# Substitutions in a minibinder against Campylobacter thioredoxin

The target is thioredoxin from Campylobacter.

Target sequence: MKLKSLIIACLLIFMYGCSKNDKSEDTTPISSSMSENYDRSFTLTLNDGKNLNMQRNSEGFDIEDNNKAVLFTFFTTWCPPCKAEIPHLVSLQDKFKNELRIIGVLMEERTADEISEFIKMYNINYRVAYGESNFFFAKALGEVVGIPYSVLYYPNGKYATHYIGLVPEEMLESDIKKVIS

Starting binder sequence: MLEEYLRVMQRIKREMQFMIREYQRIMRELRRQGASSEALDRVEEIFGREYQRVHDKFERNYREFMEWARQQQ

Folding the sequences together gives this model.
Amino acid sequence: MKLKSLIIACLLIFMYGCSKNDKSEDTTPISSSMSENYDRSFTLTLNDGKNLNMQRNSEGFDIEDNNKAVLFTFFTTWCPPCKAEIPHLVSLQDKFKNELRIIGVLMEERTADEISEFIKMYNINYRVAYGESNFFFAKALGEVVGIPYSVLYYPNGKYATHYIGLVPEEMLESDIKKVIS
Amino acid sequence: MLEEYLRVMQRIKREMQFMIREYQRIMRELRRQGASSEALDRVEEIFGREYQRVHDKFERNYREFMEWARQQQ
Repeated sequence: MKLKSLIIACLLIFMYGCSKNDKSEDTTPISSSMSENYDRSFTLTLNDGKNLNMQRNSEGFDIEDNNKAVLFTFFTTWCPPCKAEIPHLVSLQDKFKNELRIIGVLMEERTADEISEFIKMYNINYRVAYGESNFFFAKALGEVVGIPYSVLYYPNGKYATHYIGLVPEEMLESDIKKVIS
Repeated sequence: MLEEYLRVMQRIKREMQFMIREYQRIMRELRRQGASSEALDRVEEIFGREYQRVHDKFERNYREFMEWARQQQ
């Protein structure tokens, strides 16, 4: 069947692991970060049309007009462990609505309508960033190599911690309490 | 134990990163070829299952290492 052929081709690609056409960002010359006026500013476009402007510093980010702890969670709409985490994030955003800002960072190309549908389907109560800037932001964090991936920042933008993979809600809650206290 | 753990985890991380990038490439190509919405859903389902398997491998290795590390204090 032609559909089975497409599926088999997809599976064969997965079996190779690091495929030959997988060019990592480590092809960036070692001097590129210092040889230019490297842009340390990042702008994420949120699903409500607003921008989140950030400037990297030695301890984290200066996040424009922010006085809350920030949790960035990197995800895709097709990722099962990412979807399993969403109810936990919704619960935490509601519990800490005055002290915490959760931002989903979408690691795939989707239209605004597709993102809106996903948000409605999963009852997401936090903002979702979309677009090409998300990939530049992920790279600035030192390579987001797996999803879900989350990084927590203090209200002043200082880096607190990060998480690779699905994290128990209680662990996130404990760390959030520490960061906001 | 630490050296083997780091080697295994690096390979698993590369697998996950590869899957994230290749999903986008494959889906763009399938859409360009006129694949039906049903075909796209099937491919997404397969990607999701394979990603879950790799993610479970990552979590299992992490838990095993953390248990070992706790016992070495």

All structures here are modelled, and every binding outcome is a prediction drawn from them, not a measurement.

## Trial 1: H55V

H55V brings a large predicted loss against the starting design. On the binder's second helix, H55 touches target P81, G165 and L166 and hydrogen-bonds to the L166 backbone. The valine variant has no reliable pose, plausibly because valine lacks both the reach and the polar atoms.

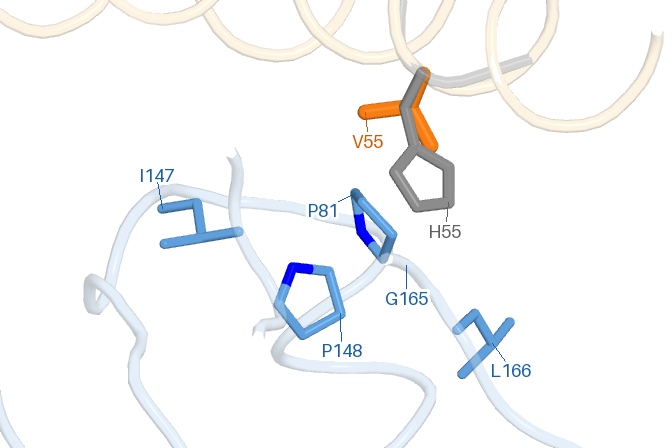
H55V laid onto the earlier pose, with the old side chain gray, the new one orange and target P81, I147, P148, G165 and L166 blue. Each close-up shows one of several predicted models, with close polar atoms joined by dashes; the text follows the consensus of the predictions, so the two can differ.

## Trial 2: Q52V

With Q52V, predicted affinity falls sharply. Binder Q52, also on the second helix, rests against target P80, and the variant cannot be placed with confidence. A short, β-branched side chain may miss the proline or weaken the helix.

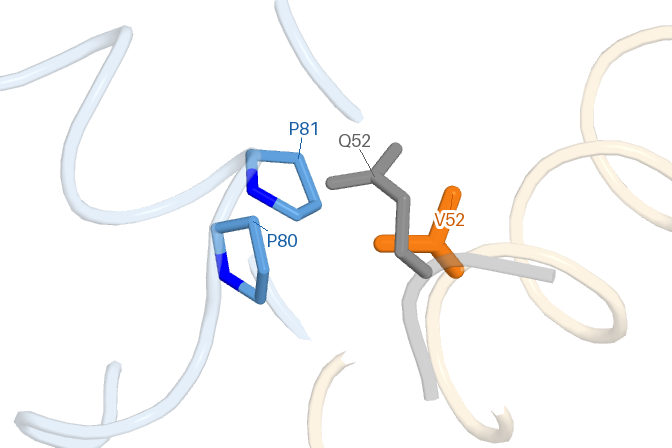
Q52V beside target P80 and P81.

## Trial 3: Y51Q

Y51Q gives a large predicted loss. Binder Y51 lies against target W78, C79, P81 and I147 and hydrogen-bonds to the I147 backbone. Glutamine can also form hydrogen bonds, yet no dependable pose emerges, suggesting that the ring's surface and reach matter.

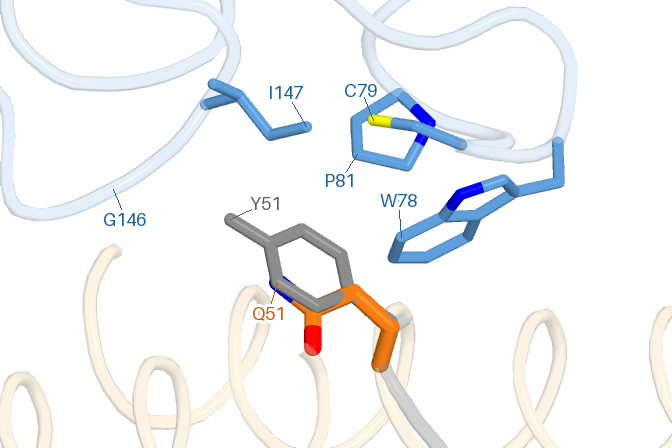
Y51Q laid onto the earlier pose, with target W78, C79, P81 and I147.

## Trial 4: Y23H

Y23H yields a predicted gain and becomes the running best. On the binder's first helix, tyrosine simply leans on target W78, whereas histidine keeps that contact and adds a hydrogen bond to it. The smaller ring probably positions a polar atom better.

Elsewhere, binder F47 trades target C10 for W78, binder Q24 meets target F135, and binder E44 comes near the like-charged target E108.

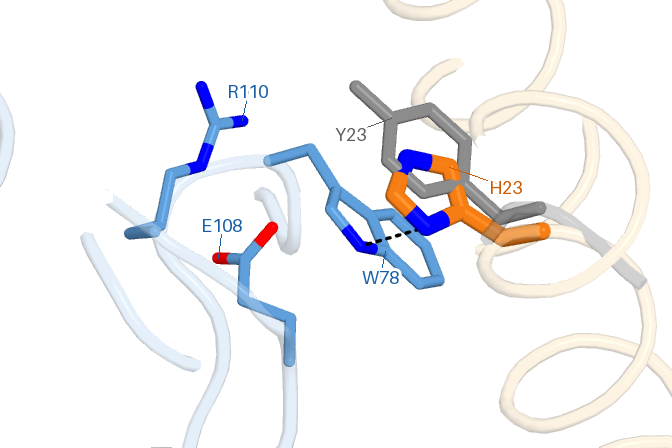
Y23H with target W78, E108 and R110.

## Trial 5: F47Y

Predicted affinity falls steeply with F47Y. Binder F47, on the second helix, sits against target W78, while the tyrosine variant finds no convincing pose. The added hydroxyl may crowd the site or be buried without a partner.

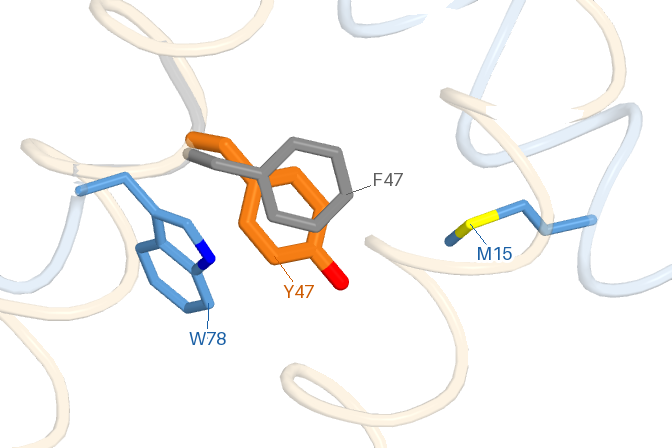
F47Y laid onto the earlier pose, near target M15 and W78.

## Trial 6: H55S

H55S produces a large predicted loss. Serine only grazes target P81 and I147, giving up histidine's packing and its bond to the L166 backbone. The pose moves, and binder Q17 loses a hydrogen bond to target E143. Taken with H55V, this suggests that a small side chain falls short here, polar or not.

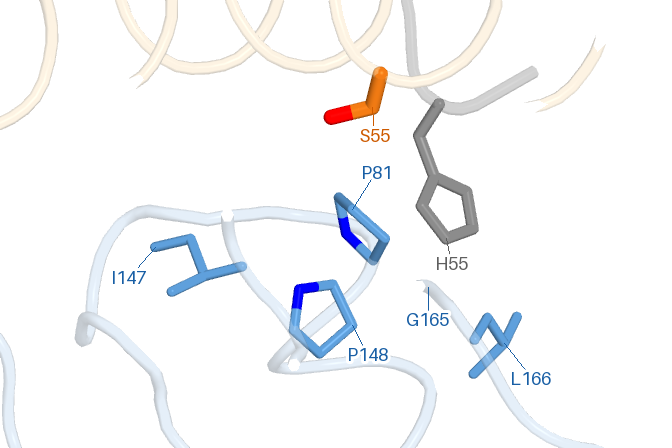
H55S among target P81, I147, G165 and L166.

## Trial 7: E22R

E22R lowers predicted affinity sharply. Neither side chain at this first-helix position holds a lasting target contact, so local contacts do not explain the result. The binder repositions: its M16 and Q24 leave target G146 and F135, while its Y5, L6 and F58 meet target L11, F14 and M15, respectively.

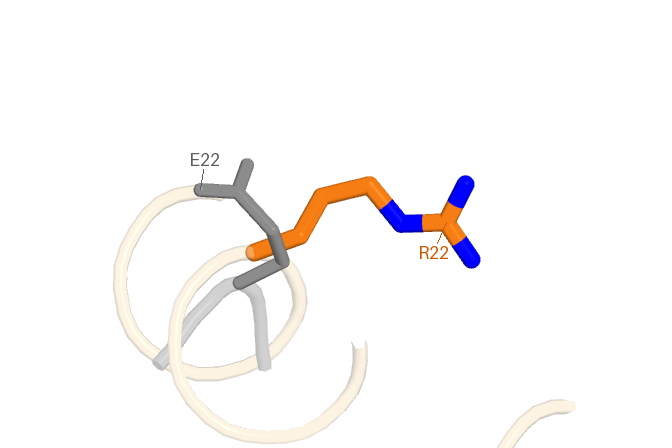
E22R with the old binder laid onto the new pose and no target residue close enough to draw.

## Trial 8: K13F

Predicted affinity rises with K13F, which joins Y23H in the running best. Lysine on the first helix touches target V145, and phenylalanine reaches both V145 and I164. A nonpolar ring seems to suit this hydrophobic patch well enough to offset binder Q17's lost hydrogen bonds to target E143 and the V145 backbone.

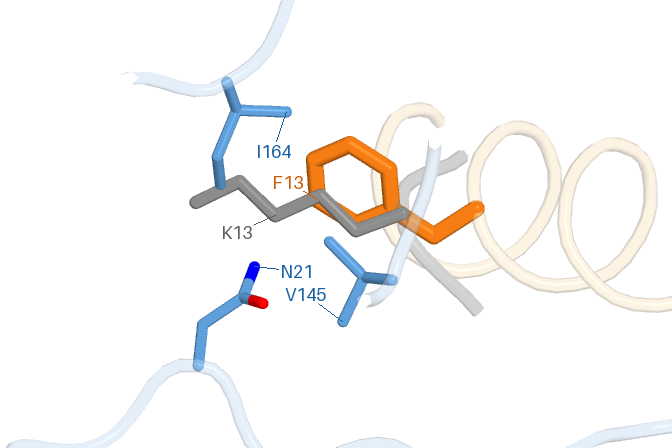
K13F with target N21, V145 and I164.

## Trial 9: L30V

L30V results in a predicted loss. Binder L30, on the first helix, lies against target L6, which valine hardly reaches. The cost may come from thinner packing or from valine's lower helix propensity.

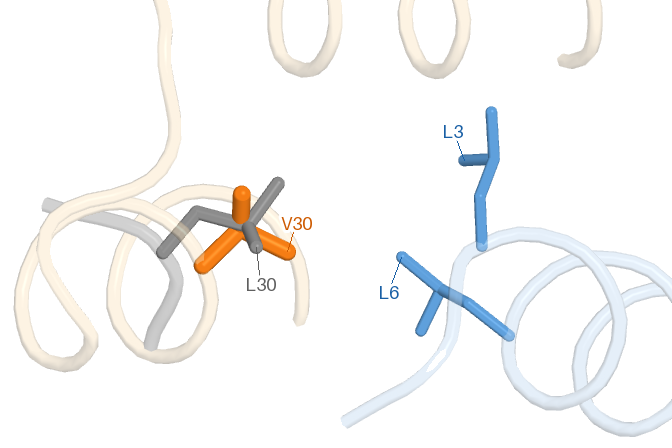
L30V near target L3 and L6.

## Trial 10: H23I

H23I leaves predicted affinity about level, so H23 stays. Isoleucine keeps contact with target W78 but cannot hydrogen-bond to it. In the altered pose, binder Q17 bonds to target E143, binder Q24 bonds to the target M107 backbone, and binder I20 meets target G146, while binder I26 leaves target C10. The new contacts may compensate for the missing bond.

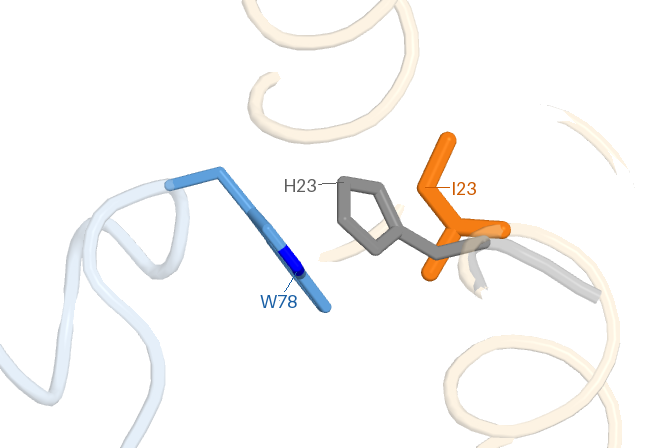
H23I beside target W78, with the old binder laid onto the new pose.

## Trial 11: F13W

A large predicted loss follows F13W. Tryptophan retains target V145 but loses I164, and the binder shifts. The larger ring is probably too bulky, or the wrong shape, to span the patch as phenylalanine does.

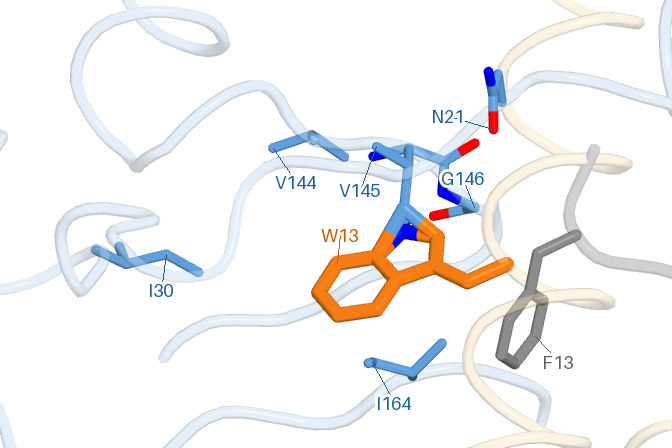
F13W with target V144, V145, G146 and I164.

## Trial 12: I20N

With I20N, predicted affinity falls far below the running best. Binder I20, on the first helix, makes a hydrophobic contact with target I147, and the variant has no trustworthy pose. Burying a polar amide there is likely costly.

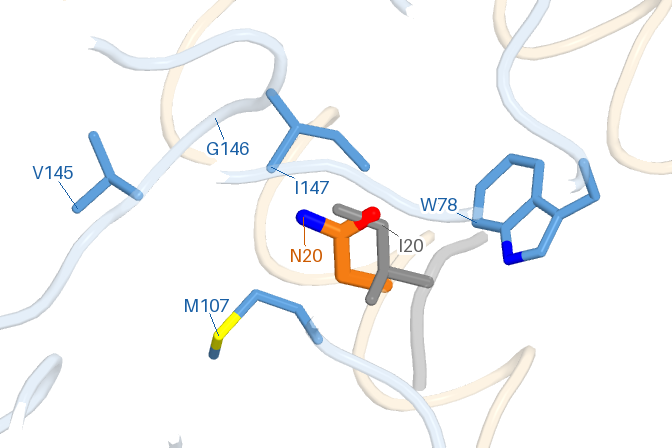
I20N among target W78, M107, V145 and I147.

## Trial 13: R14D

R14D is roughly neutral for predicted affinity and is not kept. Neither residue steadily engages the target, although the pose changes and binder I26 parts from target C10. This first-helix position appears to tolerate charge reversal.

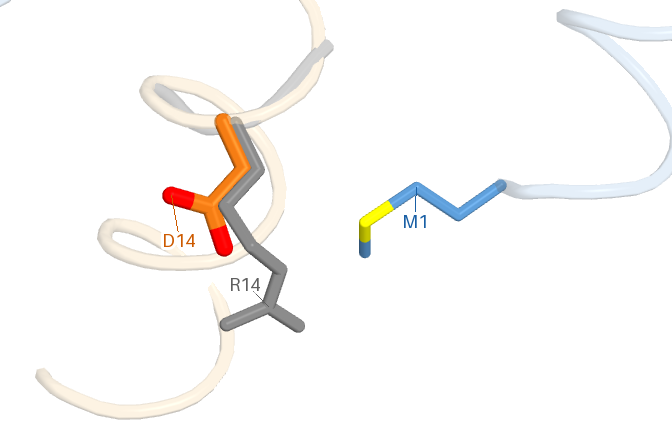
R14D near target M1, with the old binder laid onto the new pose.

## Trial 14: E44D

E44D brings a predicted gain and enters the running best alongside Y23H and K13F. On the second helix, aspartate preserves the contact with target W78 and the salt bridge to R110, but no longer sits near E108. The shorter acid plausibly keeps the attraction while easing repulsion.

The pose also adjusts, which may contribute. Binder Q17 bonds to target E143, and binder R31 forms a salt bridge with target E114, while binder F18, I26 and L30 release target I13, C10 and L6.

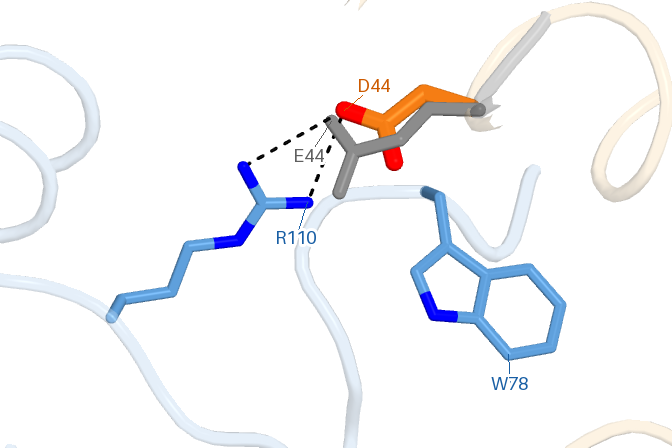
E44D with target W78 and R110, the old binder laid onto the new pose.

## Trial 15: Y5A

Predicted affinity falls with Y5A. Neither residue, early in the first helix, has a stable target contact, so any effect is presumably indirect. Binder H55 loses its packing against target L166, while binder Q17 gains a backbone hydrogen bond with target V145.

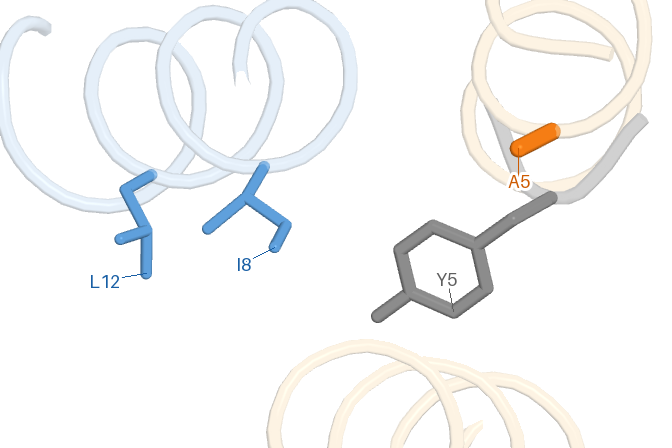
Y5A with target I8 and L12.

## Trial 16: M19L

M19L makes little difference to predicted affinity, and M19 remains. Both hydrophobic side chains merely brush target W78 from the first helix. A new contact between binder Q10 and target M15 brings no evident benefit.

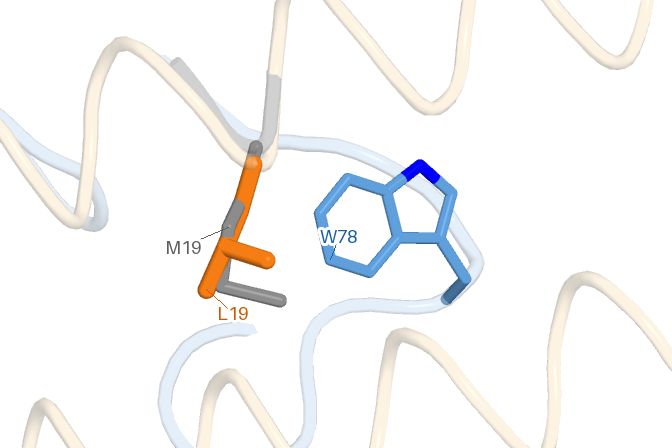
M19L beside target W78.

## Trial 17: Y51I

Y51I causes a large predicted loss. Tyrosine's contacts with target W78, C79, P81 and I147 disappear, backbone bond included, and isoleucine meets target L6 in a displaced pose. Binder Q17 also loses its bond to target E143, and binder H55 its packing against target L166. As with glutamine, the replacement apparently cannot match a long ring tipped with a hydroxyl.

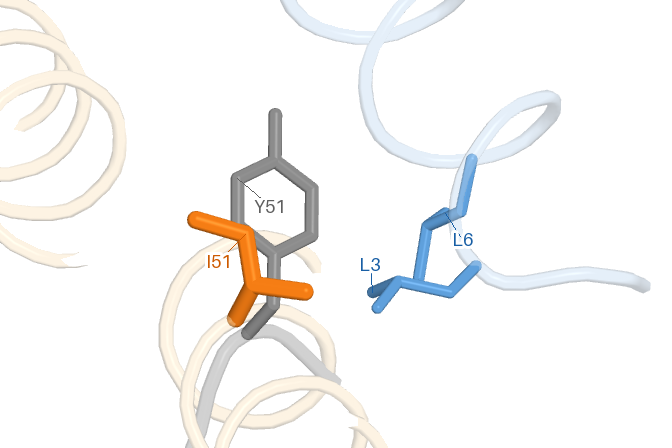
Y51I near target L3 and L6, with the old binder laid onto the new pose.

## Trial 18: R31V

Predicted affinity holds about steady with R31V, which is not carried forward. Binder R31, on the first helix, pairs with target E114 but lies near the like-charged R110, and valine engages neither. Losing attraction and repulsion together may balance out. The binder also resettles, bringing its F18 against target I13.

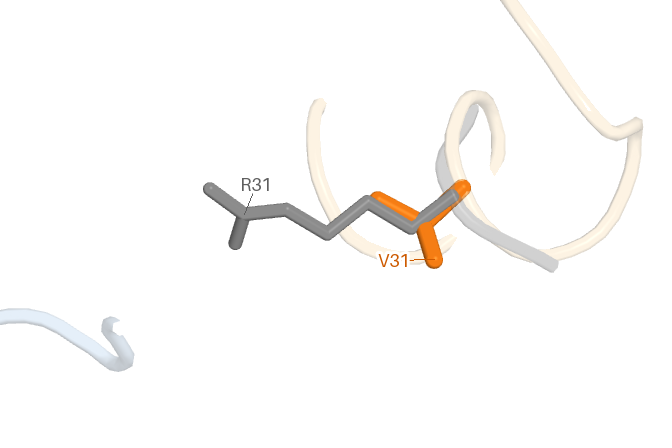
R31V with the old binder laid onto the new pose and no target residue close enough to draw.

## The design with K13F, Y23H and E44D

The overall best carries these three substitutions, with a large predicted gain over the start and a confidently modelled interface.

Final binder sequence: MLEEYLRVMQRIFREMQFMIREHQRIMRELRRQGASSEALDRVDEIFGREYQRVHDKFERNYREFMEWARQQQ

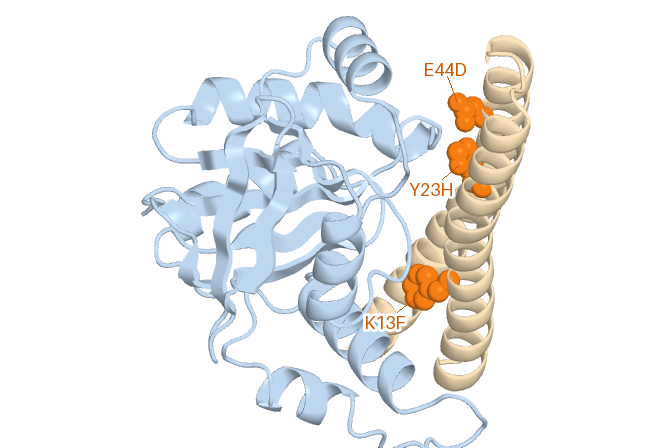
The final complex, with the target pale blue, the binder pale orange and the substituted side chains as orange spheres.

## What this target wants from a binder

The predictions favor a binder that surrounds target W78 and bonds to exposed loop backbone. On the binder's second helix, that means tyrosine at 51 and histidine at 55, reaching the backbones of target I147 and L166. They are supported by glutamine at 52 against target P80, phenylalanine at 47 against target W78, and a short acid at 44 that pairs with target R110 while avoiding E108.

On the first helix, the predictions favor phenylalanine at 13 across target V145 and I164, and hydrophobic isoleucine at 20 against target W78 and I147. At binder position 23, histidine is preferred to tyrosine, but isoleucine does about as well as histidine, so the hydrogen bond appears optional.

Substitutions to avoid are small residues at binder position 55, loss of the ring at 51, valine at 52 or 30, a hydroxyl at 47, tryptophan at 13 and a polar amide at 20. Positions 14, 19 and 31 tolerate the replacements tried. Lack of contact does not make a position free, however, since both E22R and Y5A lower predicted affinity.